The target is F8C82_14500, a UPF0102 family protein from Flavobacteriia, and the sequence used may be one domain of it. The site spans a helical face and a neighboring stretch of strand and loop. The binder is a 120-residue nanobody, numbered sequentially along its chain rather than by an antibody convention.

Target sequence: MKNTKQNIGSEGENLAATHLKSLGYEIIGRNLRIKNDELDILAKDGEMLVFVEVKTRVSDTYGVPEDFVNYQKEQHMIRFAENYIFENDWRGESRFDIVAVHYQGRNTVLRHIVDAFYPSA

Starting nanobody: QVQLQESGGGLVQPGGSLRLSCAASGSISGGLVMGWYRQAPGKQREQVATIATDGKADYADSVKGRFTISRDNAKNTVYLQMNSLKPEDTAVYYCNAWRLETIEWGLWSWGQGTQVTVSS

In silico complex, binder last:
């Protein structure tokens, strides 16, 4: 595989993973891929399977929560989740979370959006 | 307001040891997670080790077996014992600490960094 590695804020993903662990989540995997769909973090919150996307910004501009979610990314995560659930015969509950990481000088603001969206009907 | 003060950096020969310290003060007294990151010239900042209040630690693969993170909760201080140092460990080492403001958001605070140089 000769593709350029996507280097989209591995530090941000580490900060997000550490945040999730501090809440008691179990990190099942990171940077997972099924076919052409990718997922940043897969975790469990108790018996709940949690599909997590990490969004990183490096600027003085802070967006509102809806700026971190777009329709195409939602479909990407939904396909990943459907394939993962099928391949692993997961019978429990699941949800989609977004962790937004915003670098502002010596501070990094992290916002965890639980249940950020639901699959389209 | 949270303040982090690193100390213990310096110049050391390959195979040597250093102990870094990071004292946290202000609103993160007893912060939930503290840790160390490092940034070598021309590289992105990378995670080295983290430690929670209960002592549970995680390490980057590149430092496992050589570095040990520990914390003194009474002093709100985290330490990084670095043994068997190699030239590739040369970097600015940054302390950070996690403070959860609500279940929905929190803040990672960073120190100024301390230089570690491994060279003969």
């Amino acid at each position: 595989m000769k593709n350029t590695k996507q280097n989209i804020g591995s530090e941000g993903e580490n900060l997000a993973a550490t945040h999730l662990k501090s809440l008691g989540y179990e990190i099942i995997g990171r940077n997972l891929r099924i076919k052409n769909d990718e997922l940043d973090i897969l975790a469990k919150d108790g018996e709940m399977l949690v599909f997590v996307e990490v969004k990183t910004r490096v600027s003085d501009t802070y967006g509102v929560p809806e700026d971190f979610v777009n329709y195409q990314k939602e479909q990407h995560m939904i396909r990943f989740a459907e394939n993962y659930i099928f391949e692993n015969d997961w019978r429990g509950e699941s949800r989609f979370d977004i962790v937004a990481v915003h670098y502002q000088g010596r501070n990094t603001v992290l916002r965890h959006i639980v249940d950020a969206f639901y699959p389209s009907a | 307001q949270v303040q982090l003060q690193e100390s213990g950096g310096g110049l050391v020969q390959p195979g040597g040891s250093l102990r870094l310290s990071c004292a946290a003060s202000g609103s993160i007294s007893g912060g939930l997670v503290m840790g160390w990151y490092r940034q070598a010239p021309g590289k992105q900042r990378e995670q080295v080790a983290t430690i929670a209040t209960d002592g549970k630690a995680d390490y980057a693969d590149s430092v496992k077996g050589r570095f040990t993170i520990s914390r003194d909760n009474a002093k709100n201080t985290v330490y990084l014992q670095m043994n068997s140092l190699k030239p590739e460990d040369t970097a600015v080492y940054y302390c950070n600490a996690w403070r959860l403001e609500t279940i929905e958001w929190g803040l990672w605070s960073w120190g100024q960094g301390t230089q570690v140089t491994v060279s003969s």

At the start, the nanobody's CDR3 runs along target residues 107 to 112, pairing backbone to backbone, while its framework, CDR1 and CDR2 meet the helix between target Glu11 and Lys21. All structures and binding outcomes here are computed, and none has been measured. Every mutation is in the nanobody and is made on the running best.

## Trial 1

Three mutations come together: aspartate 58 to tryptophan, isoleucine 103 to threonine and serine 109 to arginine. In CDR2, Asp58 forms a salt bridge with target Lys21. In CDR3, Ile103 has no lasting contact and Ser109 hydrogen-bonds to target Asn107.

Versus the running best, the variant is predicted to bind far worse and is dropped. It cannot be placed reliably on the target. Tryptophan cannot replace the salt bridge, which may contribute, but no mutation is isolated.

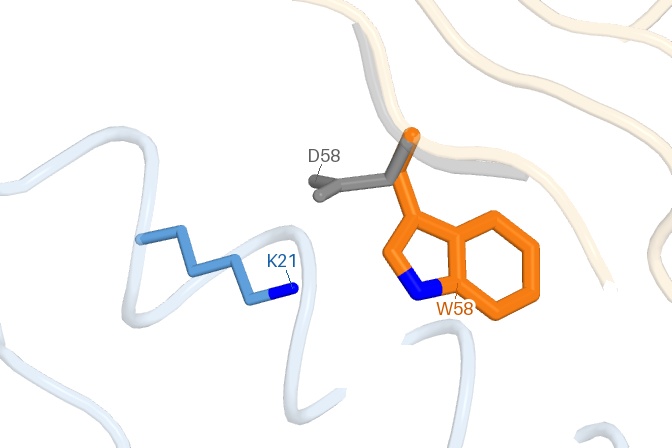
Aspartate 58 to tryptophan, overlaid on the earlier pose near target Lys21, with the old side chain gray, the new one orange and target residues blue. The close-ups each come from a single predicted structure, whose polar contacts are dashed; the discussion ignores those that don't recur across predictions.

## Trial 2

The mutation is tryptophan 108 to phenylalanine. This CDR3 residue rests against target Leu15, Thr18 and Thr108, and pairs its backbone with the last.

Predicted binding is enhanced, and the mutant becomes the running best. Phe108 keeps the backbone bond and the Leu15 and Thr18 contacts, while its side chain trades target Thr108 for Leu110. The smaller ring probably sits better in the hydrophobic patch between helix and strand.

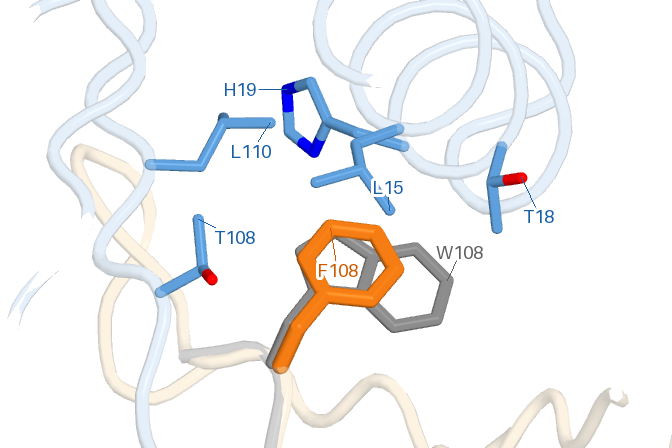
Tryptophan 108 to phenylalanine, with target Leu15, Thr18, His19, Thr108 and Leu110.

## Trial 3

Glutamate 104 to alanine is paired with tryptophan 105 to glutamate, both in CDR3. Glu104 makes a backbone hydrogen bond with target His112, and Trp105 lies against target Arg111.

The computed effect on binding is strongly unfavorable, so neither is kept. No dependable complex emerges. Alanine could make the same backbone bond, so the old contacts do not settle the cause.

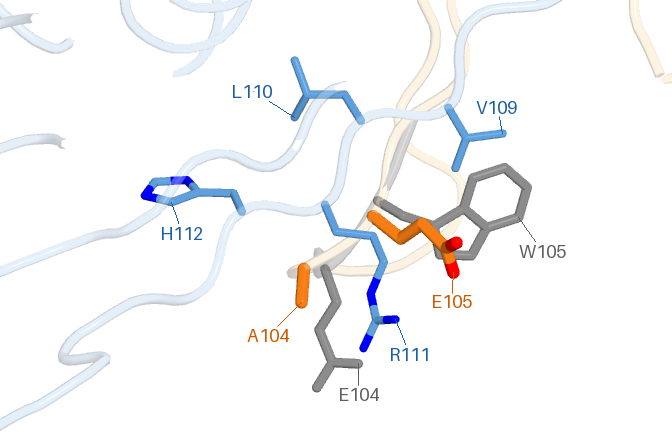
Glutamate 104 to alanine and tryptophan 105 to glutamate, with target Val109, Leu110, Arg111 and His112.

## Trial 4

Glutamate 104 to tyrosine accompanies phenylalanine 108 to glycine. Both old residues pair with the target's backbone, and Phe108 also touches target Leu15, Thr18 and Leu110.

With these in place, predicted binding falls sharply, and the pair is discarded. The binding mode is uncertain. Glycine would leave the hydrophobic patch uncovered and loosen the loop, though the tyrosine may share the blame.

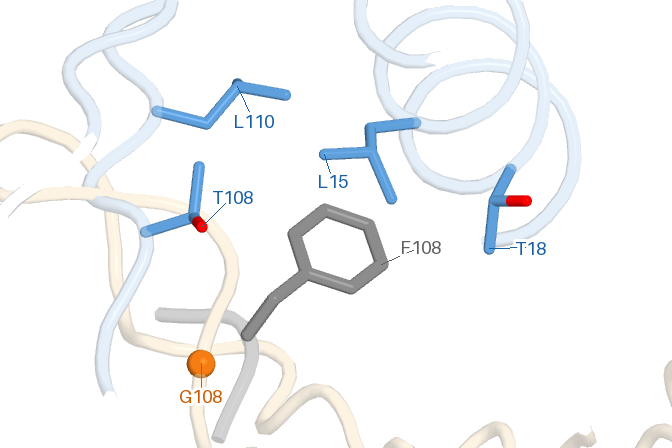
Phenylalanine 108 to glycine, overlaid on the earlier pose with target Leu15, Thr18, Thr108 and Leu110.

## Trial 5

The mutations are glycine 106 to arginine and serine 109 to aspartate. Gly106, in CDR3, bonds to the backbone of target Leu110, while Ser109 now only grazes target Arg106 and Asn107.

The variant is predicted to bind far worse than the running best, which stands. Its placement is unreliable. A long, charged side chain may fit poorly beside target Leu110, but the aspartate's part is unknown.

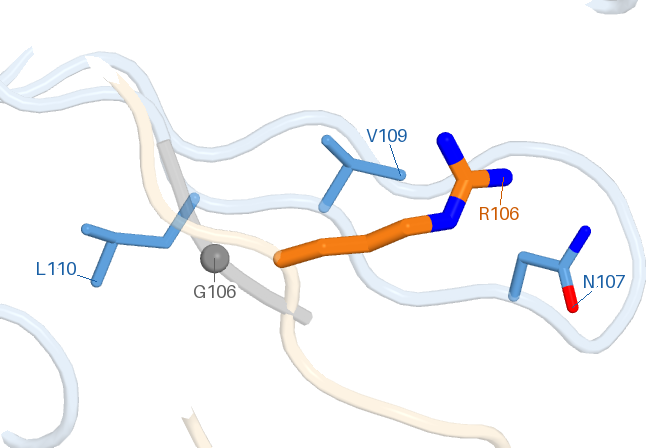
Glycine 106 to arginine, with target Asn107, Val109 and Leu110.

## Trial 6

This trial combines glutamate 104 to leucine, tryptophan 105 to tyrosine and serine 109 to lysine. The old residues bond to the backbone of target His112, lean on target Arg111 and brush target Arg106 and Asn107, respectively.

Modelled binding is greatly diminished, and none is retained. There is no trustworthy structure to inspect. Lysine near target Arg106 could be repelled, and losing glutamate near Arg111 could remove an attraction.

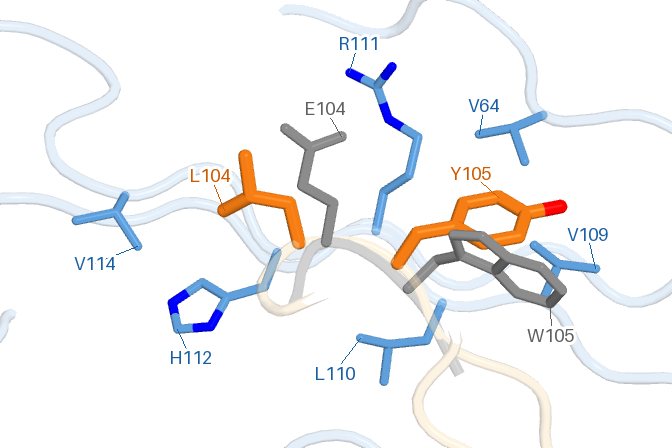
Glutamate 104 to leucine and tryptophan 105 to tyrosine, with the target's Val109 to His112, Val64 and Val114.

## Trial 7

CDR3 takes tryptophan 98 to methionine, tryptophan 105 to glutamate and glycine 106 to proline. Trp98 touches target His19 and Leu110 and hydrogen-bonds to Ser22. Trp105 meets target Arg111, and Gly106 pairs with target Leu110.

The predicted effect is favorable, and all three are carried forward. Met98 lies against target Thr18 and His19. Pro106 keeps the backbone bond and touches target His19 and Leu110, Trp98's former partners. Glu105 only skims target Leu110, and framework Tyr37 loses target Glu11.

Proline may fill space the tryptophan vacates while stiffening the loop, though the credit is shared. Glu105 is tolerated here, casting suspicion on Ala104 in trial 3.

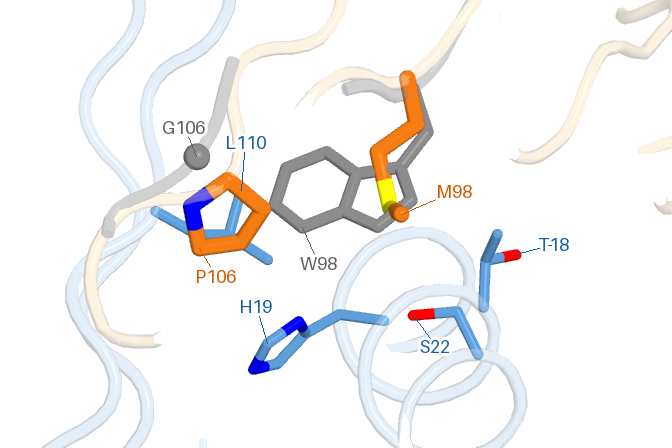
Tryptophan 98 to methionine and glycine 106 to proline, with target Thr18, His19, Ser22 and Leu110.

## Trial 8

Asparagine 96 to isoleucine joins proline 106 to valine. Asn96, at the base of CDR3, just reaches target Leu15, while Pro106 sits against target His19 and Leu110.

With this pair, predicted binding falls, and the running best stays. Ile96 makes no consistent contact, and Val106 keeps only the backbone bond. Binder Tyr37 gains hydrogen bonds to the helix, but binder Val33, Gln47 and Trp110 lose target Thr18, Asn14 and Asn107, respectively. The nanobody seems to shift, gaining polar contacts that do not repay the lost packing.

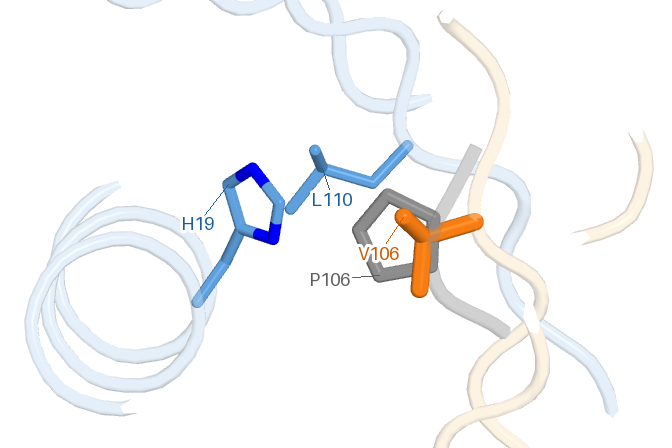
Proline 106 to valine, with target His19 and Leu110.

## Trial 9

Phenylalanine 108 to leucine is tried alone, replacing the ring that covers target Leu15, Thr18 and Leu110.

Versus the running best, it is predicted to bind far worse and is set aside. No convincing arrangement is found. Since leucine is also hydrophobic, the patch appears sensitive to shape.

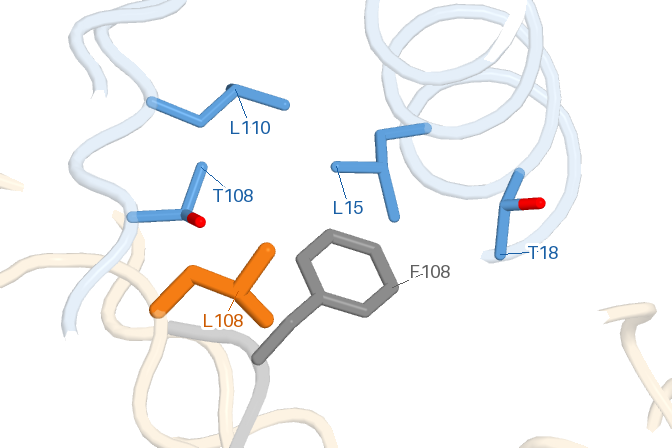
Phenylalanine 108 to leucine, with target Leu15, Thr18, Thr108 and Leu110.

## Trial 10

Leucine 100 to asparagine comes with phenylalanine 108 to glutamine. Leu100, in CDR3, lightly touches target His19, and Phe108 occupies the hydrophobic patch.

Predicted binding is much diminished, and both are dropped. The complex is poorly defined. Burying an amide between target leucines would be costly, although Asn100 may also contribute.

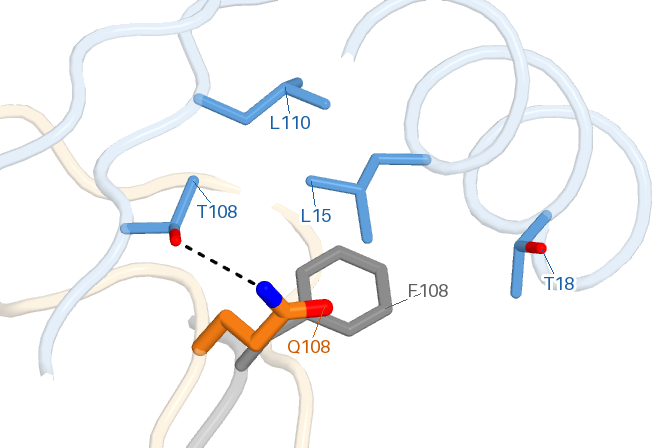
Phenylalanine 108 to glutamine, with target Leu15, Thr18, Thr108 and Leu110.

## Trial 11

The mutations are threonine 50 to leucine, isoleucine 103 to threonine and glutamate 104 to serine. Thr50, in CDR2, grazes target Thr18, Ile103 grazes target His19, and Glu104 pairs with target His112.

The modelled effect is strongly unfavorable, and none is kept. The nanobody finds no reliable position. Every variant replacing Glu104 has fared badly, hinting that its side chain matters, but each carries other changes.

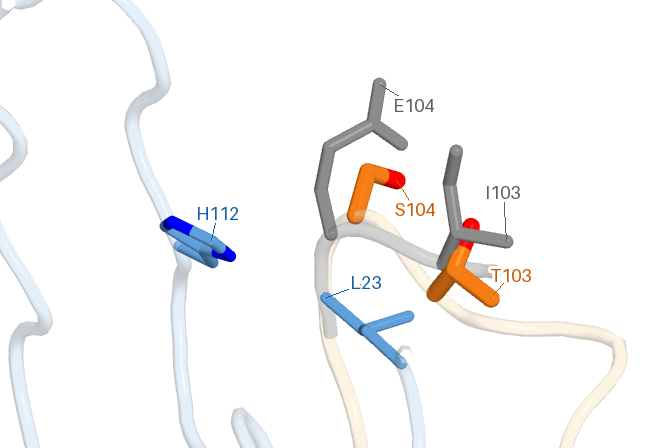
Isoleucine 103 to threonine and glutamate 104 to serine, with target Leu23 and His112.

## Trial 12

Isoleucine 103 to threonine now appears alone, at a position in marginal contact with target His19.

With it in place, predicted binding stays about level, and the running best is unchanged. Thr103 has no persistent partner, and binder Val33 loses target Thr18. This tolerance points toward Leu50, Ser104 or their combination as the trouble in trial 11.

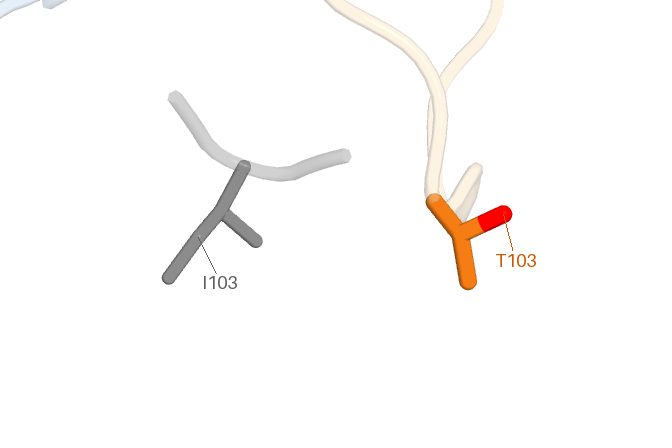
Isoleucine 103 to threonine, with the old binder overlaid on the new pose and no target residue near enough to draw.

## Trial 13

Leucine 100 to valine is combined with phenylalanine 108 to leucine. Leu100 skims target His19, and Phe108 contacts target Leu15, Thr18 and Leu110.

The pair is predicted to bind far worse than the running best and is discarded. Its docking is uncertain. Leu108 alone gives the same outcome, so this says little about Val100 except that it offers no rescue.

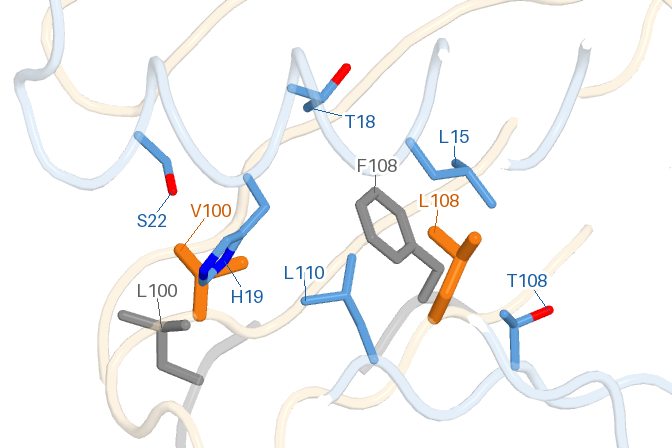
Leucine 100 to valine and phenylalanine 108 to leucine, with target Leu15, Thr18, His19, Ser22, Thr108 and Leu110.

## Trial 14

CDR3 receives proline 106 to leucine, leucine 107 to asparagine and serine 109 to asparagine. Pro106 touches target His19 and Leu110, Leu107 lies along target Asn107 and Val109, and Ser109 hydrogen-bonds to target Asn107.

Computed binding is heavily diminished, and all three are dropped. No credible complex forms. Crowding at binder position 106 or lost hydrophobic contact at 107 could be responsible, as could replacing the serine.

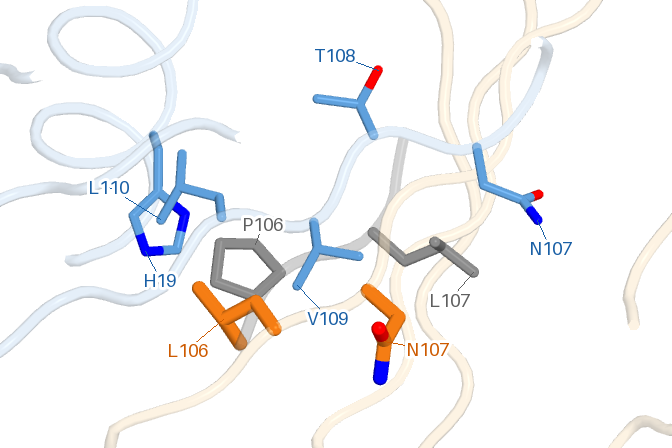
Proline 106 to leucine and leucine 107 to asparagine, with target His19 and Asn107 to Leu110.

## Trial 15

Isoleucine 103 to proline accompanies phenylalanine 108 to valine. Ile103 brushes target His19, while Phe108 spans target Leu15, Thr18 and Leu110.

The predicted effect is roughly neutral, so the running best stands. Pro103's backbone hydrogen-bonds to target His19. Val108 keeps its backbone bond and touches target Leu15 and Thr108. Binder Tyr37 trades target Leu15 for Glu11, binder Ser109 loses its hydrogen bond, and binder Trp110 loses packing against target Arg106.

A ring at position 108 is thus not indispensable. Valine's strand preference or the proline may compensate, but the contacts do not explain why it fares better than leucine.

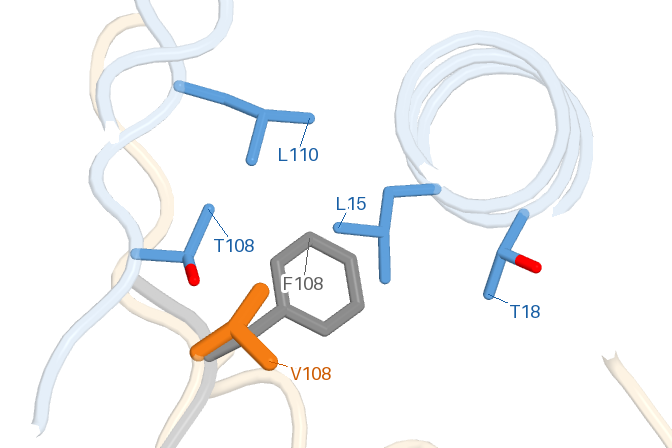
Phenylalanine 108 to valine, with target Leu15, Thr18, Thr108 and Leu110.

## Trial 16

The mutation is valine 33 to asparagine, in CDR1, where the valine rests against target Thr18.

With Asn33 in place, predicted binding falls steeply, and valine stays. The model gives no dependable orientation. Trial 12 loses this contact at no evident cost, so the likelier problem is introducing a polar amide, either against the helix or within the nanobody's own packing.

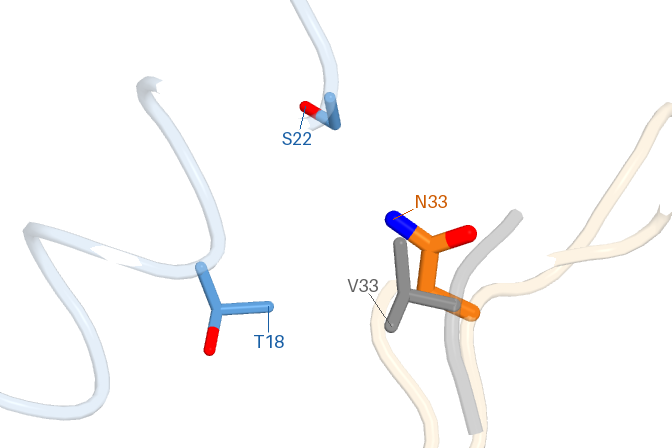
Valine 33 to asparagine, with target Thr18 and Ser22.

## Trial 17

Proline 106 to serine is paired with leucine 107 to valine. Pro106 lies against target His19 and Leu110, and Leu107 against target Asn107 and Val109.

Versus the running best, the pair is predicted to bind better and is carried forward. Ser106 keeps the backbone bond and hydrogen-bonds to target His19, while Val107 touches only target Asn107. Binder Tyr37, Leu100 and Glu105 gain target Glu11, Leu23 and Val109, respectively, and binder Trp110 loses target Asn107. A small hydroxyl probably suits the histidine, and valine favors an extended backbone, but their contributions cannot be separated.

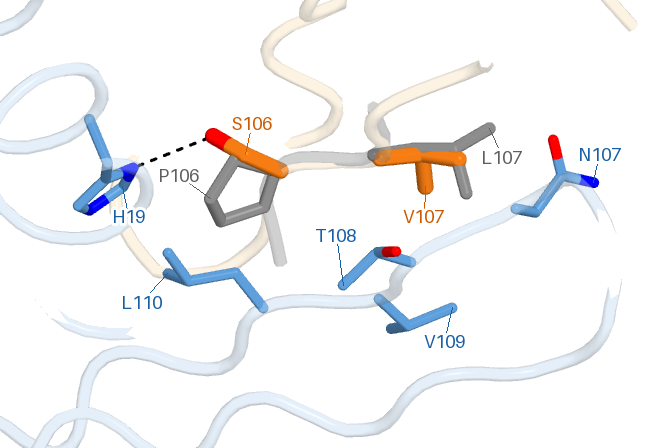
Proline 106 to serine and leucine 107 to valine, with target His19 and Asn107 to Leu110.

## Trial 18

Serine 106 to phenylalanine replaces the side chain that hydrogen-bonds to target His19.

Predicted binding is greatly diminished, and serine is retained. Phe106 keeps the backbone bond and touches target His19 and Leu110, and binder Glu105 gains target Arg111. However, the His19 hydrogen bond disappears, binder Val33 loses target Thr18, and binder Tyr37 loses target Glu11 and Asn14. The bulky ring probably levers the nanobody away from the helix.

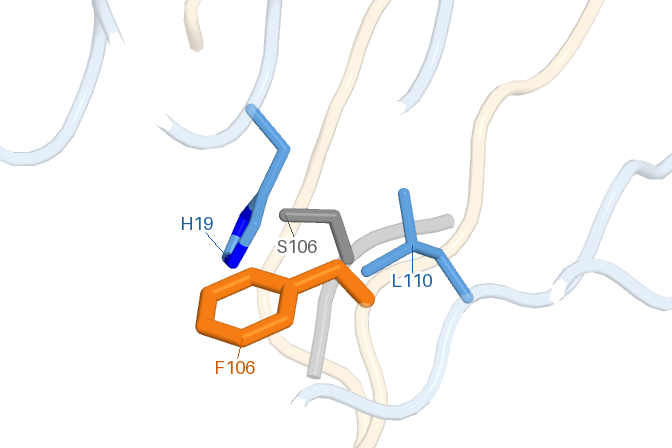
Serine 106 to phenylalanine, with target His19 and Leu110.

## The resulting design

The overall best comes from trial 17 and carries Met98, Glu105, Ser106, Val107 and Phe108. It is predicted to bind far better than the starting nanobody, with a confidently modelled interface.

Final nanobody: QVQLQESGGGLVQPGGSLRLSCAASGSISGGLVMGWYRQAPGKQREQVATIATDGKADYADSVKGRFTISRDNAKNTVYLQMNSLKPEDTAVYYCNAMRLETIEESVFSWGQGTQVTVSS

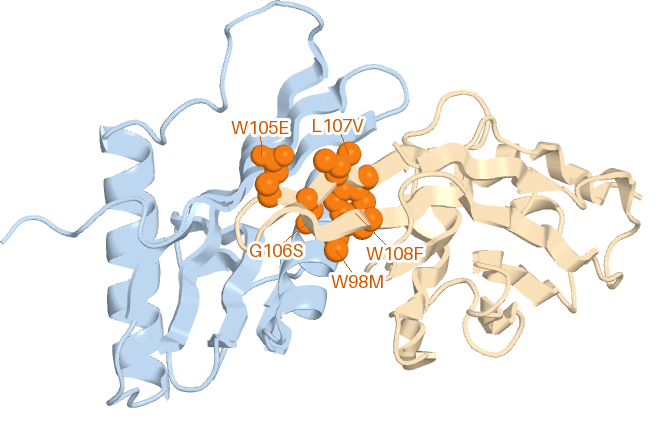
The whole final complex, with the target pale blue, the binder pale orange and side chains that differ from the start as orange spheres.

The predictions favor a CDR3 that pairs with the target's strand, with binder positions 104, 106, 108 and 110 bonding to the backbones of target His112, Leu110, Thr108 and Arg106. Position 108 needs a well-fitting hydrophobic side chain over target Leu15, Thr18 and Leu110. Phenylalanine is best supported and valine is tolerated alongside Pro103, while leucine and the variants with glycine or glutamine fare badly. Position 106 favors something compact beside target His19, such as serine or proline, and bulk there is best avoided.

Around this core, the best model places binder Met98 against target Thr18 and His19, Leu100 and Ile103 against target Leu23, and Val107 against target Asn107. Binder Tyr37 and Trp110 cover target Glu11 and Leu15. Salt bridges join binder Arg45, Asp58 and Glu105 to target Glu11, Lys21 and Arg111, though their individual value is untested.

The predictions also favor keeping binder Val33 nonpolar and leaving Glu104 and Ser109 alone, although the latter two are only ever changed alongside other residues. Binder position 103 appears to offer the most freedom.